# Designing a nanobody against a DUF2344 protein

The target, a DUF2344 domain-containing protein from an Omnitrophica bacterium: MQKLIVRYSKTGLMIYISQLDLLRVFQRALRRAQLPFVLTKGFNPHPKISFKRALKLGVESYDEEATFYLETPMEPELFRQKIQAQLPEGIKILSVKSEFL

The starting binder, a nanobody: QVQLVESGGGPVEAGGSLRLSCAASGRTDDIFAMAWFRQAPGKEREFLSVLLWSAGATSIADSVKGRFTMSRDPAKITVYLQMNGLKPEDTAVYYCAAILFEDLGNLYDPADYSDWGQGTQVTVSS

Predicted starting complex, target first:
């Protein structure tokens, strides 16, 4: 299992995106990119994603952070390219860092 | 699928106002954003406004800023386009569109919207 620390920016209309909607955007992006994501447990499993802190609503931000979990290791830059292709304008992946679990 | 029904179009004199409505039904829990576009005769579809459904925040095209305003009624699952100071160049078919989370793309590009209304004609006489 690979843990990816992802930094991203939110700009434009996306400065108003809710935390729940952003989670859904990222989960959709993982599915669309066919990435080897880890599923949450429970009756309705979803791609596992953790947020470092609550989003700042209504302001541009360039220091947002989320953690993604992969079942099979992937090169961080390949992950960035694949997920970025599935994200809306205003959400940009700035860096991806791998951590071992 | 989301079904979208526009209403409120019609003839109006220059300088007048119209309010367009677009009611959504079906898989409305999956709506990420709703938008208004228009298409004048012989032209491509033009972006007018988009609204993020959960927050109600909007973005509006520079060409209509100050004249057009988008809003929503979450209880009726409906968006509106208030059009003031109408000009003959505003004559077009006005379309409501929705982007779902599963089909998310560029909110300003009509090619990225999967669910469309039938359109409502607005005709502004001089």
């Amino acid at each position: 299992m690979q843990k990816l620390i992802v930094r991203y920016s939110k700009t434009g209309l996306m400065i108003y995106i809710s935390q729940l909607d952003l989670l859904r955007v990222f989960q959709r992006a993982l599915r669309r990119a066919q990435l080897p994501f880890v599923l949450t447990k429970g009756f309705n499993p979803h791609p596992k994603i953790s947020f470092k802190r609550a989003l700042k609503l209504g302001v541009e931000s360039y220091d947002e952070e989320a953690t993604f979990y992969l079942e099979t290791p992937m090169e961080p830059e390949l992950f960035r390219q694949k997920i970025q292709a599935q994200l809306p304008e205003g959400i940009k992946i700035l860096s991806v860092k791998s951590e071992f679990l | 699928q989301v079904q979208l029904v526009e209403s409120g179009g019609g003839p109006v004199e220059a300088g007048g106002s119209l309010r367009l409505s677009c009611a959504a039904s079906g898989r409305t829990d999956d709506i990420f954003a709703m938008a208004w576009f228009r298409q004048a005769p012989g032209k491509e579809r033009e972006f007018l406004s988009v609204l993020l459904w959960s927050a109600g925040a909007t973005s509006i095209a520079d060409s209509v800023k100050g004249r057009f305003t988008m809003s929503r009624d979450p209880a009726k699952i409906t968006v509106y386009l208030q059009m003031n100071g109408l000009k003959p160049e505003d004559t077009a078919v006005y379309y409501c569109a929705a982007i779902l989370f599963e089909d998310l793309g560029n909110l300003y590009d009509p090619a990225d919207y999967s669910d469309w209304g039938q359109g409502t004609q607005v005709t502004v006489s001089s």

Residues are numbered sequentially along each chain, not by an antibody scheme. The target site comprises Leu13, Met14, Tyr16, Asp21, Arg24, Val25, Arg28 and Arg32 in helices, and Ile17, Ser18 and Pro88 in loops. The nanobody meets it with all three binding loops, CDR1, CDR2 and CDR3.

Each step makes one or more mutations in the parent, the best binder so far. Every structure, and every gain, loss or tie in binding, is a computational estimate rather than a measurement.

## Step 1

Problem: Tell me if mutating serine 54 to lysine and serine 114 to aspartate compromises predicted binding.

Solution: Yes, it is compromised, and the parent stays. In CDR2, Ser54 hydrogen-bonds to target Asp21. Lys54 packs against that aspartate and forms a salt bridge, but also brings positive charge near target Arg24, while binder Phe32 loses contact with target Val25. Position 114 in CDR3 makes no steady contact either way. Neither mutation can be blamed alone.

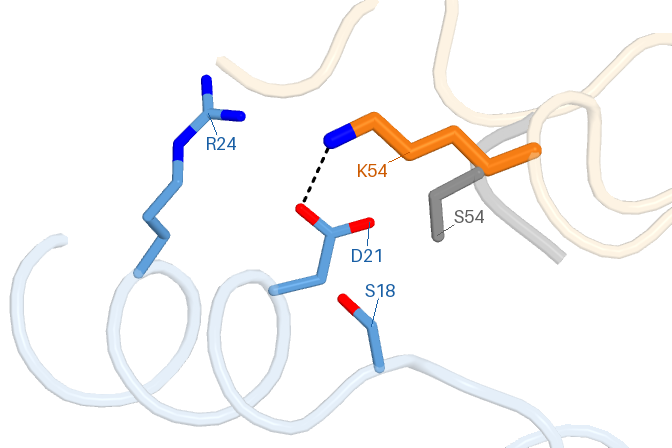
Serine 54 to lysine near target Ser18, Asp21 and Arg24, with the old side chain gray, the new one orange and the target's residues blue. Only one of the repeated predictions is pictured each time, with dashes for its possible hydrogen bonds; some don't hold up in repeat predictions, and the text doesn't count them.

## Step 2

Problem: Any predicted binding penalty from aspartate 30 to serine with alanine 57 to serine?

Solution: Yes, a heavy one, so both are dropped. In the parent, Asp30 in CDR1 forms a salt bridge with target Arg24, and Ala57 in CDR2 rests on target Tyr16. The mutant cannot be placed reliably on the target. Losing the charge pair is a plausible cause, though neither mutation is tested separately.

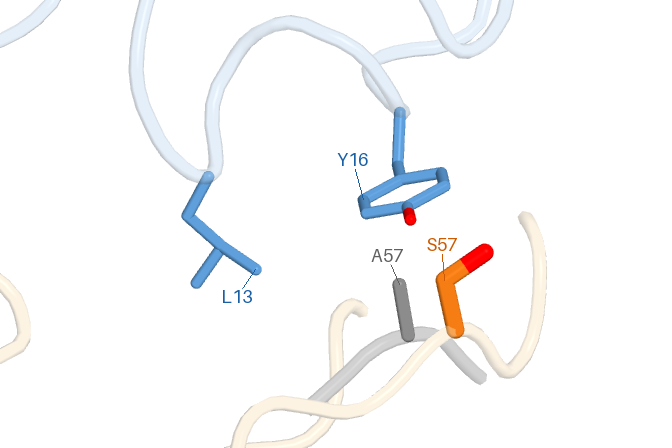
Alanine 57 to serine, with target Leu13 and Tyr16.

## Step 3

Problem: Had we mutated leucine 52 to tryptophan, would the modelled binder hold the target more firmly?

Solution: No, far less firmly, and leucine stays. Leu52 in CDR2 packs against target Leu13 and Met14, whereas the tryptophan version has no dependable binding arrangement. Both side chains are hydrophobic, so the large, rigid ring probably does not fit.

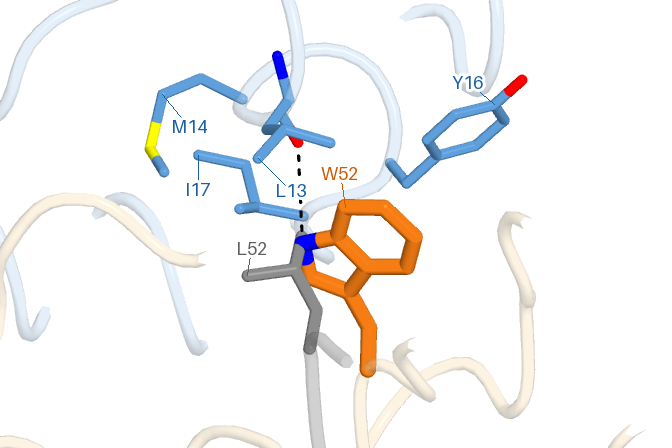
Leucine 52 to tryptophan, with target Leu13, Met14, Tyr16 and Ile17.

## Step 4

Problem: Does valine 50 to isoleucine with serine 54 to proline give better predicted affinity than the parent has?

Solution: No, much poorer affinity, and the parent stands. Val50 in CDR2 only grazes target Leu13, while Ser54 hydrogen-bonds to target Asp21. The mutant yields no trustworthy complex. Proline cannot donate a hydrogen bond and restricts the backbone, making it the likelier culprit.

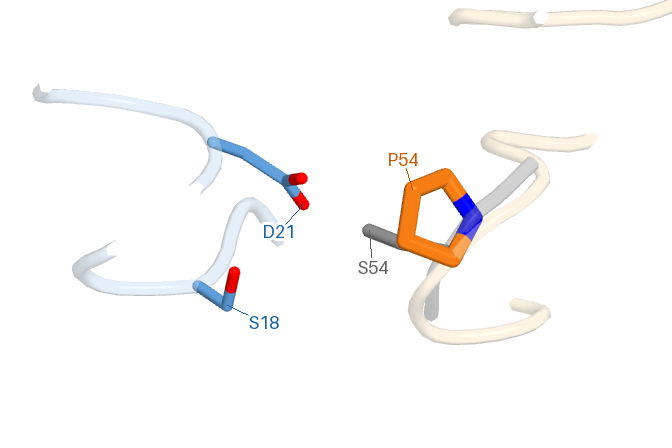
Serine 54 to proline, with target Ser18 and Asp21.

## Step 5

Problem: Is threonine 58 to isoleucine with glutamate 102 to threonine harmful or helpful to the predicted complex?

Solution: Very harmful, so neither is kept. Before and after, position 58 in CDR2 brushes target Leu13, and position 102 in CDR3 brushes target Arg28 and Arg32. However, binder Leu104 loses its backbone hydrogen bond to Arg28. Removing a negative charge near two arginines may unsettle CDR3, but these light contacts do not establish the cause.

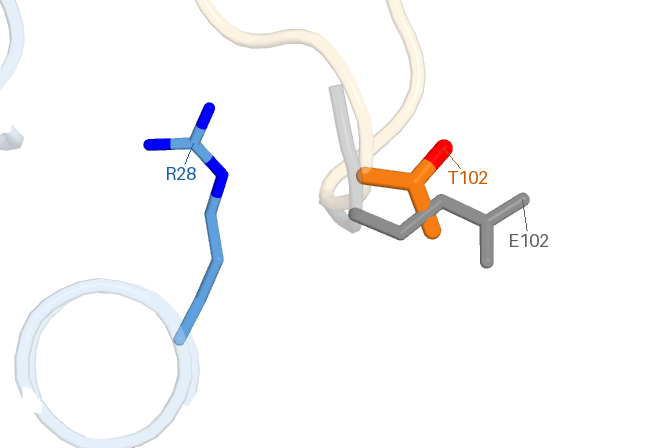
Glutamate 102 to threonine, with target Arg28.

## Step 6

Problem: Would serine 59 to threonine, leucine 104 to tyrosine, glycine 105 to phenylalanine and asparagine 106 to histidine together change predicted binding?

Solution: Yes, they weaken it, and all are discarded. Leu104 in CDR3 packs against target Val25, Arg28 and Pro88, and its backbone hydrogen-bonds to Arg28. Tyr104 merely skims Arg28 and Gln86. Phe105 gains the packing on Arg28 and Pro88 that glycine lacks, while position 106 stays out of contact. In CDR2, Thr59 touches target Leu13 less than serine does. The new packing apparently fails to repay these losses.

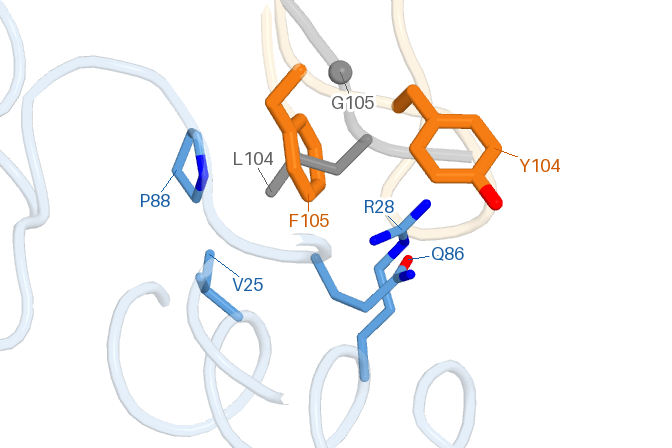
Leucine 104 to tyrosine and glycine 105 to phenylalanine, with target Val25, Arg28, Gln86 and Pro88.

## Step 7

Problem: Tell me if phenylalanine 32 to leucine compromises predicted binding.

Solution: Yes, severely, so phenylalanine stays. Phe32 in CDR1 lies against target Met14, Ile17 and Val25. With leucine, no convincing complex emerges. Hydrophobic character alone seems insufficient, and spanning these residues may take a broad, flat ring.

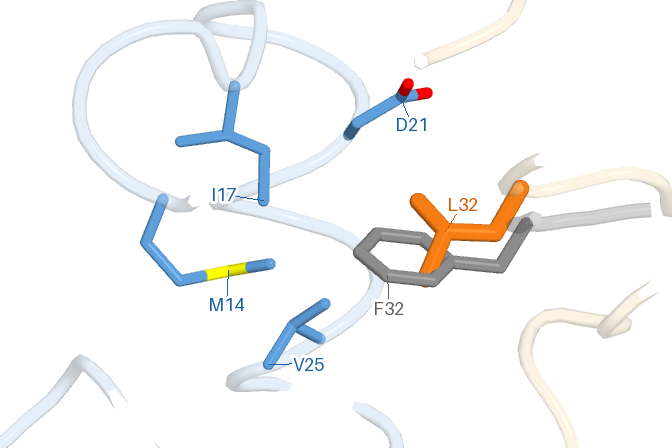
Phenylalanine 32 to leucine, with target Met14, Ile17, Asp21 and Val25.

## Step 8

Problem: Any predicted binding penalty from serine 54 to lysine with leucine 100 to threonine?

Solution: None; it is a bonus, and this design becomes the parent. Lys54 replaces serine's hydrogen bond with packing against target Asp21, this time without the salt bridge or the close approach to Arg24. Position 100 in CDR3 has no steady target contact in either form. The same lysine accompanies a loss in step 1, so its partner mutation appears to matter, though the contacts do not show how.

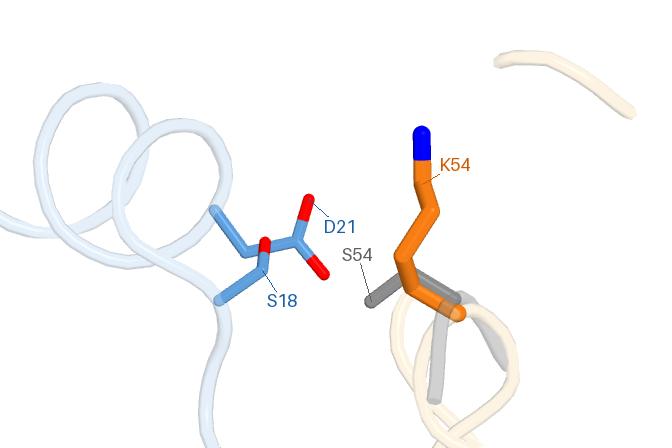
Serine 54 to lysine, with target Ser18 and Asp21.

## Step 9

Problem: Had we mutated phenylalanine 101 to tyrosine, would the modelled binder hold on more firmly?

Solution: No, less firmly, and phenylalanine remains. Phe101 in CDR3 packs against target Asp21, Arg24 and Val25, with a backbone hydrogen bond to Arg28. Tyrosine keeps all of this and adds a hydrogen bond to Asp21, so the contacts do not explain the loss. Perhaps pulling the hydroxyl out of water costs more than the bond returns.

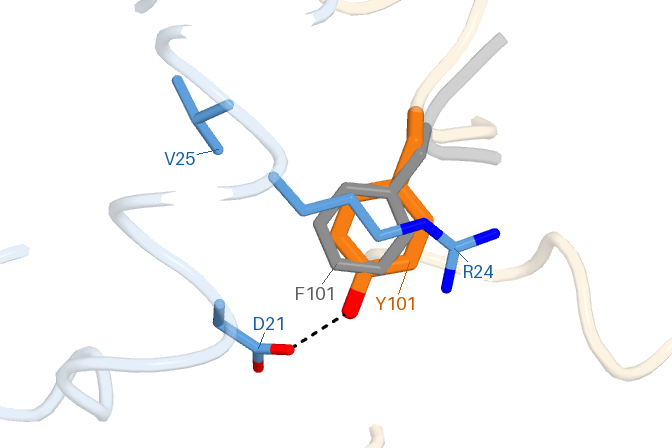
Phenylalanine 101 to tyrosine, with target Asp21, Arg24 and Val25.

## Step 10

Problem: Does alanine 55 to aspartate give better predicted affinity than the parent has?

Solution: No, far poorer affinity, so it is rejected. Ala55 in CDR2 packs against target Tyr16. Aspartate gives that up and sits near the negative target Asp21, while binder Lys54 now lies near the positive target Arg24. These like-charge encounters probably outweigh the new packing of binder Val50 on target Leu13.

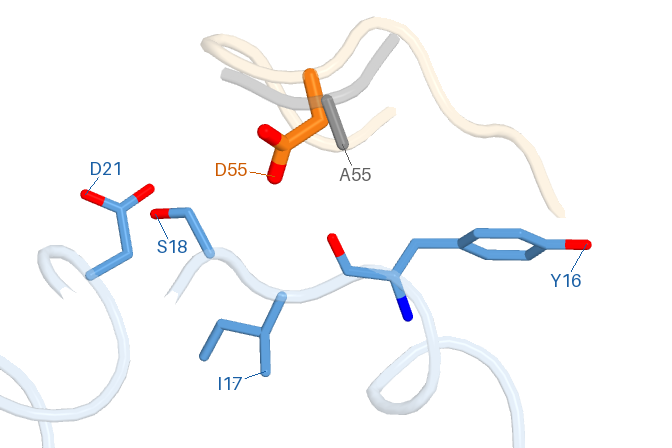
Alanine 55 to aspartate, with target Tyr16, Ile17, Ser18 and Asp21.

## Step 11

Problem: Is threonine 58 to phenylalanine harmful or helpful to the predicted complex?

Solution: Helpful, and Phe58 joins the parent. The gain belongs to this single mutation, yet both old and new side chains only graze target Leu13. The ring might influence the shape of CDR2, but the contacts offer no explanation.

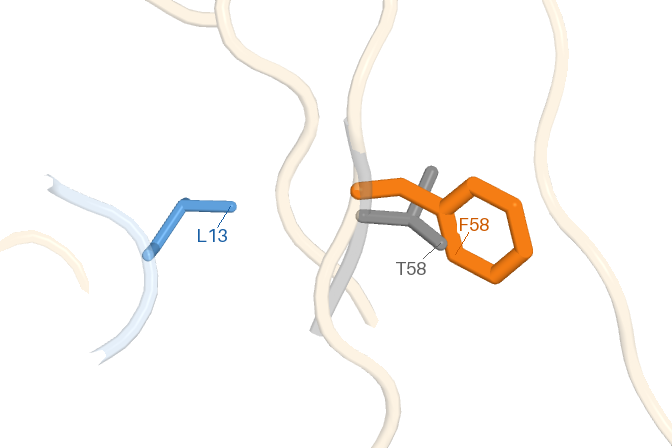
Threonine 58 to phenylalanine, with target Leu13.

## Step 12

Problem: Would phenylalanine 101 to proline with aspartate 109 to serine leave predicted binding any different from the parent's?

Solution: Yes, much weaker, and the pair is dropped. Pro101 keeps the packing on target Arg24 but loses Asp21, Val25 and the backbone hydrogen bond to Arg28. Position 109 in CDR3 stays out of contact.

The disturbance spreads: binder Asp29 loses its backbone bond to target Arg24, Phe32 trades target Val25 for Asp21, and Ser59 leaves target Leu13, although binder Tyr108 gains packing on target Glu89. Removing the aromatic ring is the probable cause.

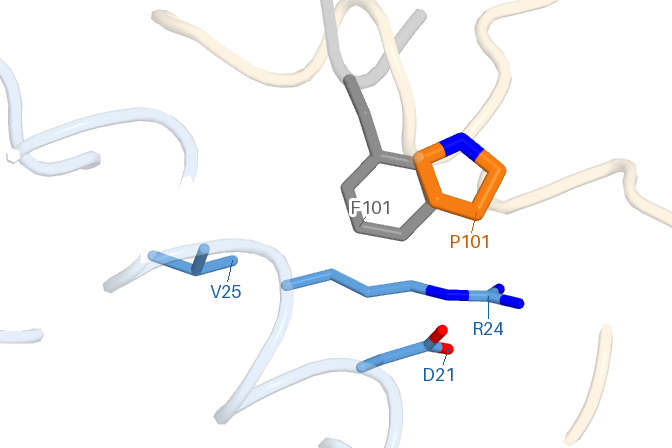
Phenylalanine 101 to proline, with target Asp21, Arg24 and Val25.

## Step 13

Problem: Tell me if phenylalanine 32 to glutamate with lysine 54 to arginine compromises predicted binding.

Solution: Yes, greatly, and the parent is unchanged. Phe32 covers target Met14, Ile17 and Val25, and Lys54 leans on target Asp21, but the mutant finds no reliable placement. A charge should suit that hydrophobic patch poorly, and step 7 already shows that position 32 is sensitive. The arginine's share is unknown.

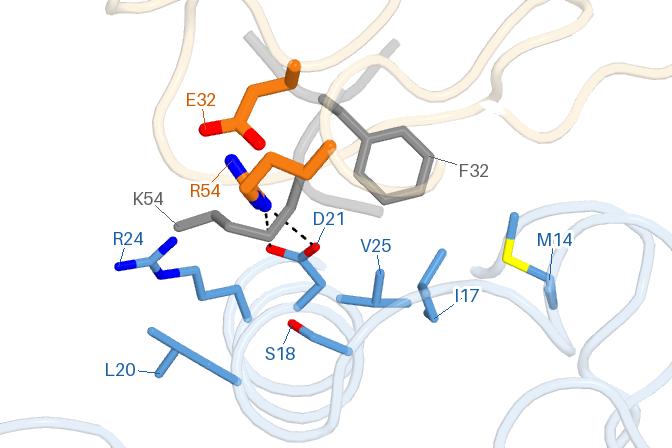
Phenylalanine 32 to glutamate and lysine 54 to arginine, with target Met14, Ile17, Asp21, Arg24 and Val25.

## Step 14

Problem: Any predicted binding penalty from combining leucine 52 to asparagine, lysine 54 to arginine, alanine 57 to proline and leucine 104 to isoleucine?

Solution: Yes, a large penalty, so none carries forward. In the parent, Leu52 packs on target Leu13, Tyr16 and Ile17, Lys54 on Asp21, and Ala57 on Tyr16. Leu104 contacts target Val25, Arg28 and Pro88. The mutant has no credible bound structure. A polar asparagine on a hydrophobic patch and a proline constraining CDR2 are both suspects, but the effects cannot be separated.

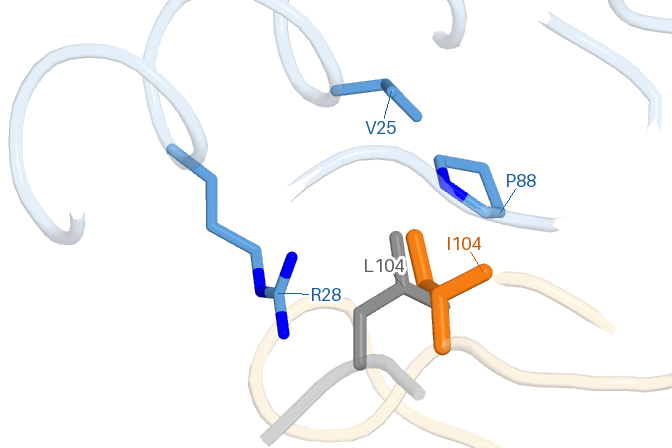
Leucine 104 to isoleucine, with target Val25, Arg28 and Pro88.

## Step 15

Problem: Had we mutated alanine 57 to glycine, would the modelled binder hold the target more firmly?

Solution: No, about as firmly as before, so the parent stays. Alanine packs on target Tyr16, whereas glycine only brushes it and Leu13. Binder Ala55 also leaves Tyr16. In exchange, binder Val50, Leu52 and Lys54 gain packing on target Leu13, Met14 and Ser18, respectively. CDR2 seems to resettle at little net cost.

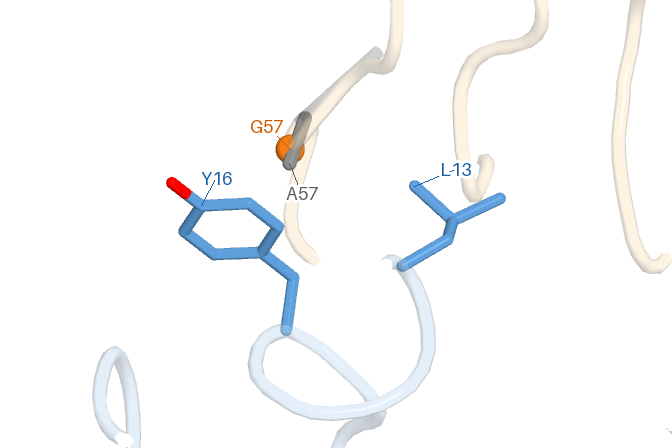
Alanine 57 to glycine, with target Leu13 and Tyr16.

## Step 16

Problem: Does aspartate 109 to serine give better predicted affinity than the parent has?

Solution: No, about equal affinity, and it is not adopted here. Neither side chain contacts the target steadily, though binder Leu104 loses its packing on target Arg28. This tie strengthens the case that proline 101 causes the loss in step 12.

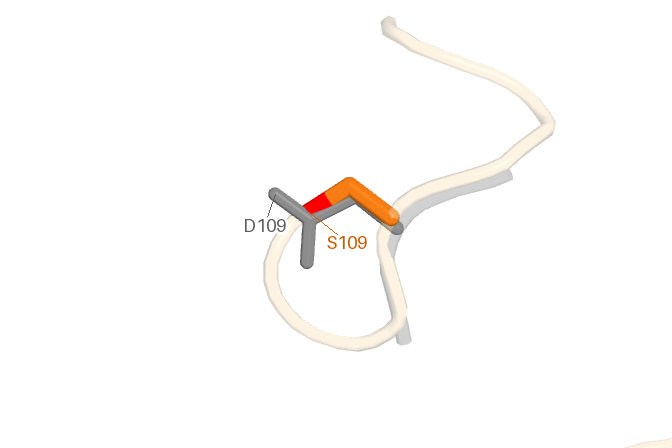
Aspartate 109 to serine, with no target residue close enough to be drawn.

## Step 17

Problem: Is lysine 54 to serine with tyrosine 108 to lysine harmful or helpful to the predicted complex?

Solution: Neither; it is roughly neutral, and the parent remains. Ser54 restores the hydrogen bond to target Asp21 in place of lysine's packing. In CDR3, Lys108 gives up tyrosine's faint contact with target Leu13 and Glu89. Binder Leu52 gains target Met14, while Leu104 stops packing on target Arg28. Lysine 54 seems dispensable, unless the two mutations offset each other.

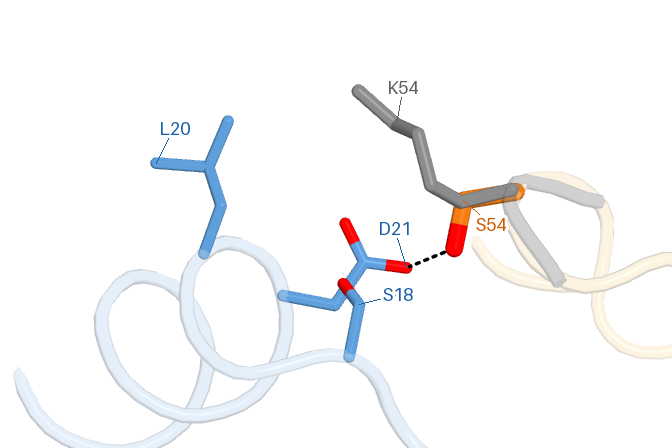
Lysine 54 to serine, with target Ser18, Leu20 and Asp21.

## Step 18

Problem: Would lysine 54 to glycine, alanine 55 to serine, alanine 57 to glycine and aspartate 109 to serine together change predicted binding?

Solution: Yes, they strengthen it, and all four enter the new parent. Gly54 hydrogen-bonds to target Asp21 through its backbone, replacing lysine's packing. Ser55 exchanges packing on target Tyr16 for a hydrogen bond to its backbone. Gly57 only skims target Leu13 and Tyr16, and Ser109 remains out of contact.

Binder Val50 and Leu52 gain packing on target Leu13 and Met14, respectively, while Ser59 leaves Leu13 and Leu104 leaves target Val25. The mutations at 57 and 109 are each neutral alone, which points to 54 and 55 or to the combination. Small residues may let CDR2 settle into better hydrogen-bonding geometry.

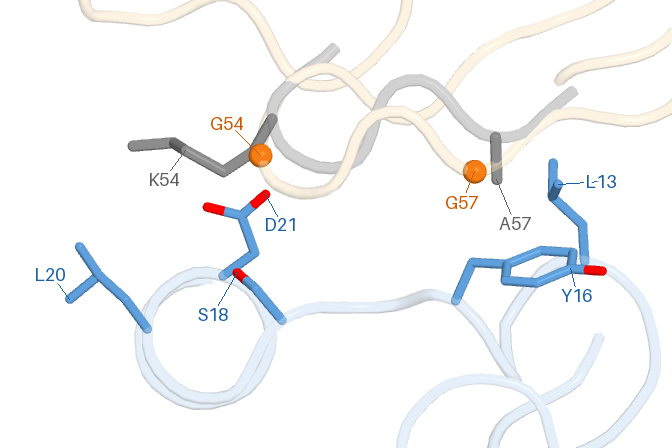
Lysine 54 to glycine and alanine 57 to glycine, with target Leu13, Tyr16, Ser18, Leu20 and Asp21.

## Step 19

Problem: Tell me if valine 50 to isoleucine with phenylalanine 101 to tryptophan compromises predicted binding.

Solution: Yes, it does, and the parent stands. Ile50 packs on target Leu13 as valine does, and Trp101 keeps phenylalanine's contacts with target Asp21, Arg24, Val25 and Arg28. Binder Leu107 even gains Leu13. But binder Asp29 loses its backbone bond to Arg24, and Phe32 loses target Ile17 and Val25. The larger ring may crowd CDR1, though isoleucine could also contribute.

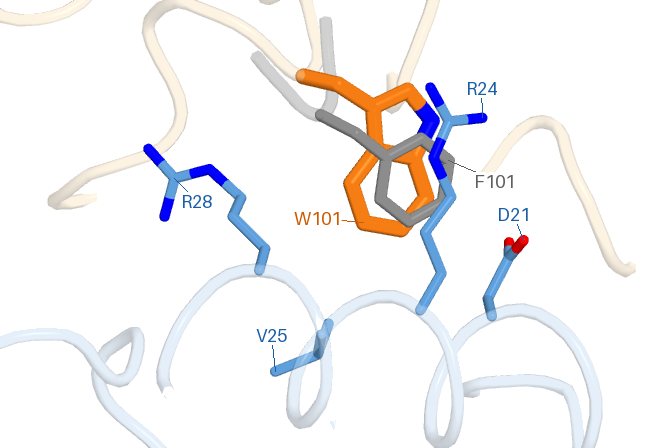
Phenylalanine 101 to tryptophan, with target Asp21, Arg24, Val25 and Arg28.

## The resulting design

The best design overall comes from step 18: QVQLVESGGGPVEAGGSLRLSCAASGRTDDIFAMAWFRQAPGKEREFLSVLLWGSGGFSIADSVKGRFTMSRDPAKITVYLQMNGLKPEDTAVYYCAAITFEDLGNLYSPADYSDWGQGTQVTVSS

It carries serine 54 to glycine, alanine 55 to serine, alanine 57 to glycine, threonine 58 to phenylalanine, leucine 100 to threonine and aspartate 109 to serine. Its interface is modelled with confidence, and it is predicted to bind far better than the starting nanobody.

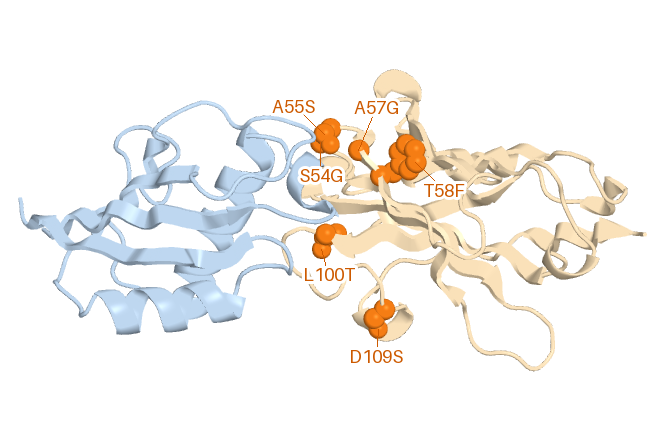
The final complex, with the target pale blue, the binder pale orange and side chains that differ from the start as orange spheres.

## What this target wants from a binder

The predictions favor closely fitted hydrophobic side chains at the center. Binder Phe32 covers target Met14, Ile17 and Val25, and Leu52 covers target Leu13, Met14, Tyr16 and Ile17, with Val50 alongside on Leu13. Binder Phe101 lies across target Asp21, Arg24 and Val25. Every design that replaces Phe32, Leu52 or Phe101 fares worse.

Around that center, they favor keeping the partners of the target's arginines. Arg24 takes a salt bridge from binder Asp30 and a backbone hydrogen bond from Asp29. Arg28 bonds to the backbones of binder Phe101 and Leu104, and that leucine also packs on target Pro88.

CDR2 offers the most room for change. The favored combination has small residues at 54, 55 and 57, with hydrogen bonds to target Asp21 and the backbone of Tyr16. Phe58 also helps, and Thr100 in CDR3 may, for reasons the contacts leave open.

The predictions argue against a bulky ring at 52, a smaller or charged side chain at 32, a hydroxyl on the ring at 101 and a negative charge at 55. Prolines at 54, 57 and 101 appear only in much poorer designs, though always with other mutations. An added salt bridge or hydrogen bond does not by itself promise better predicted binding.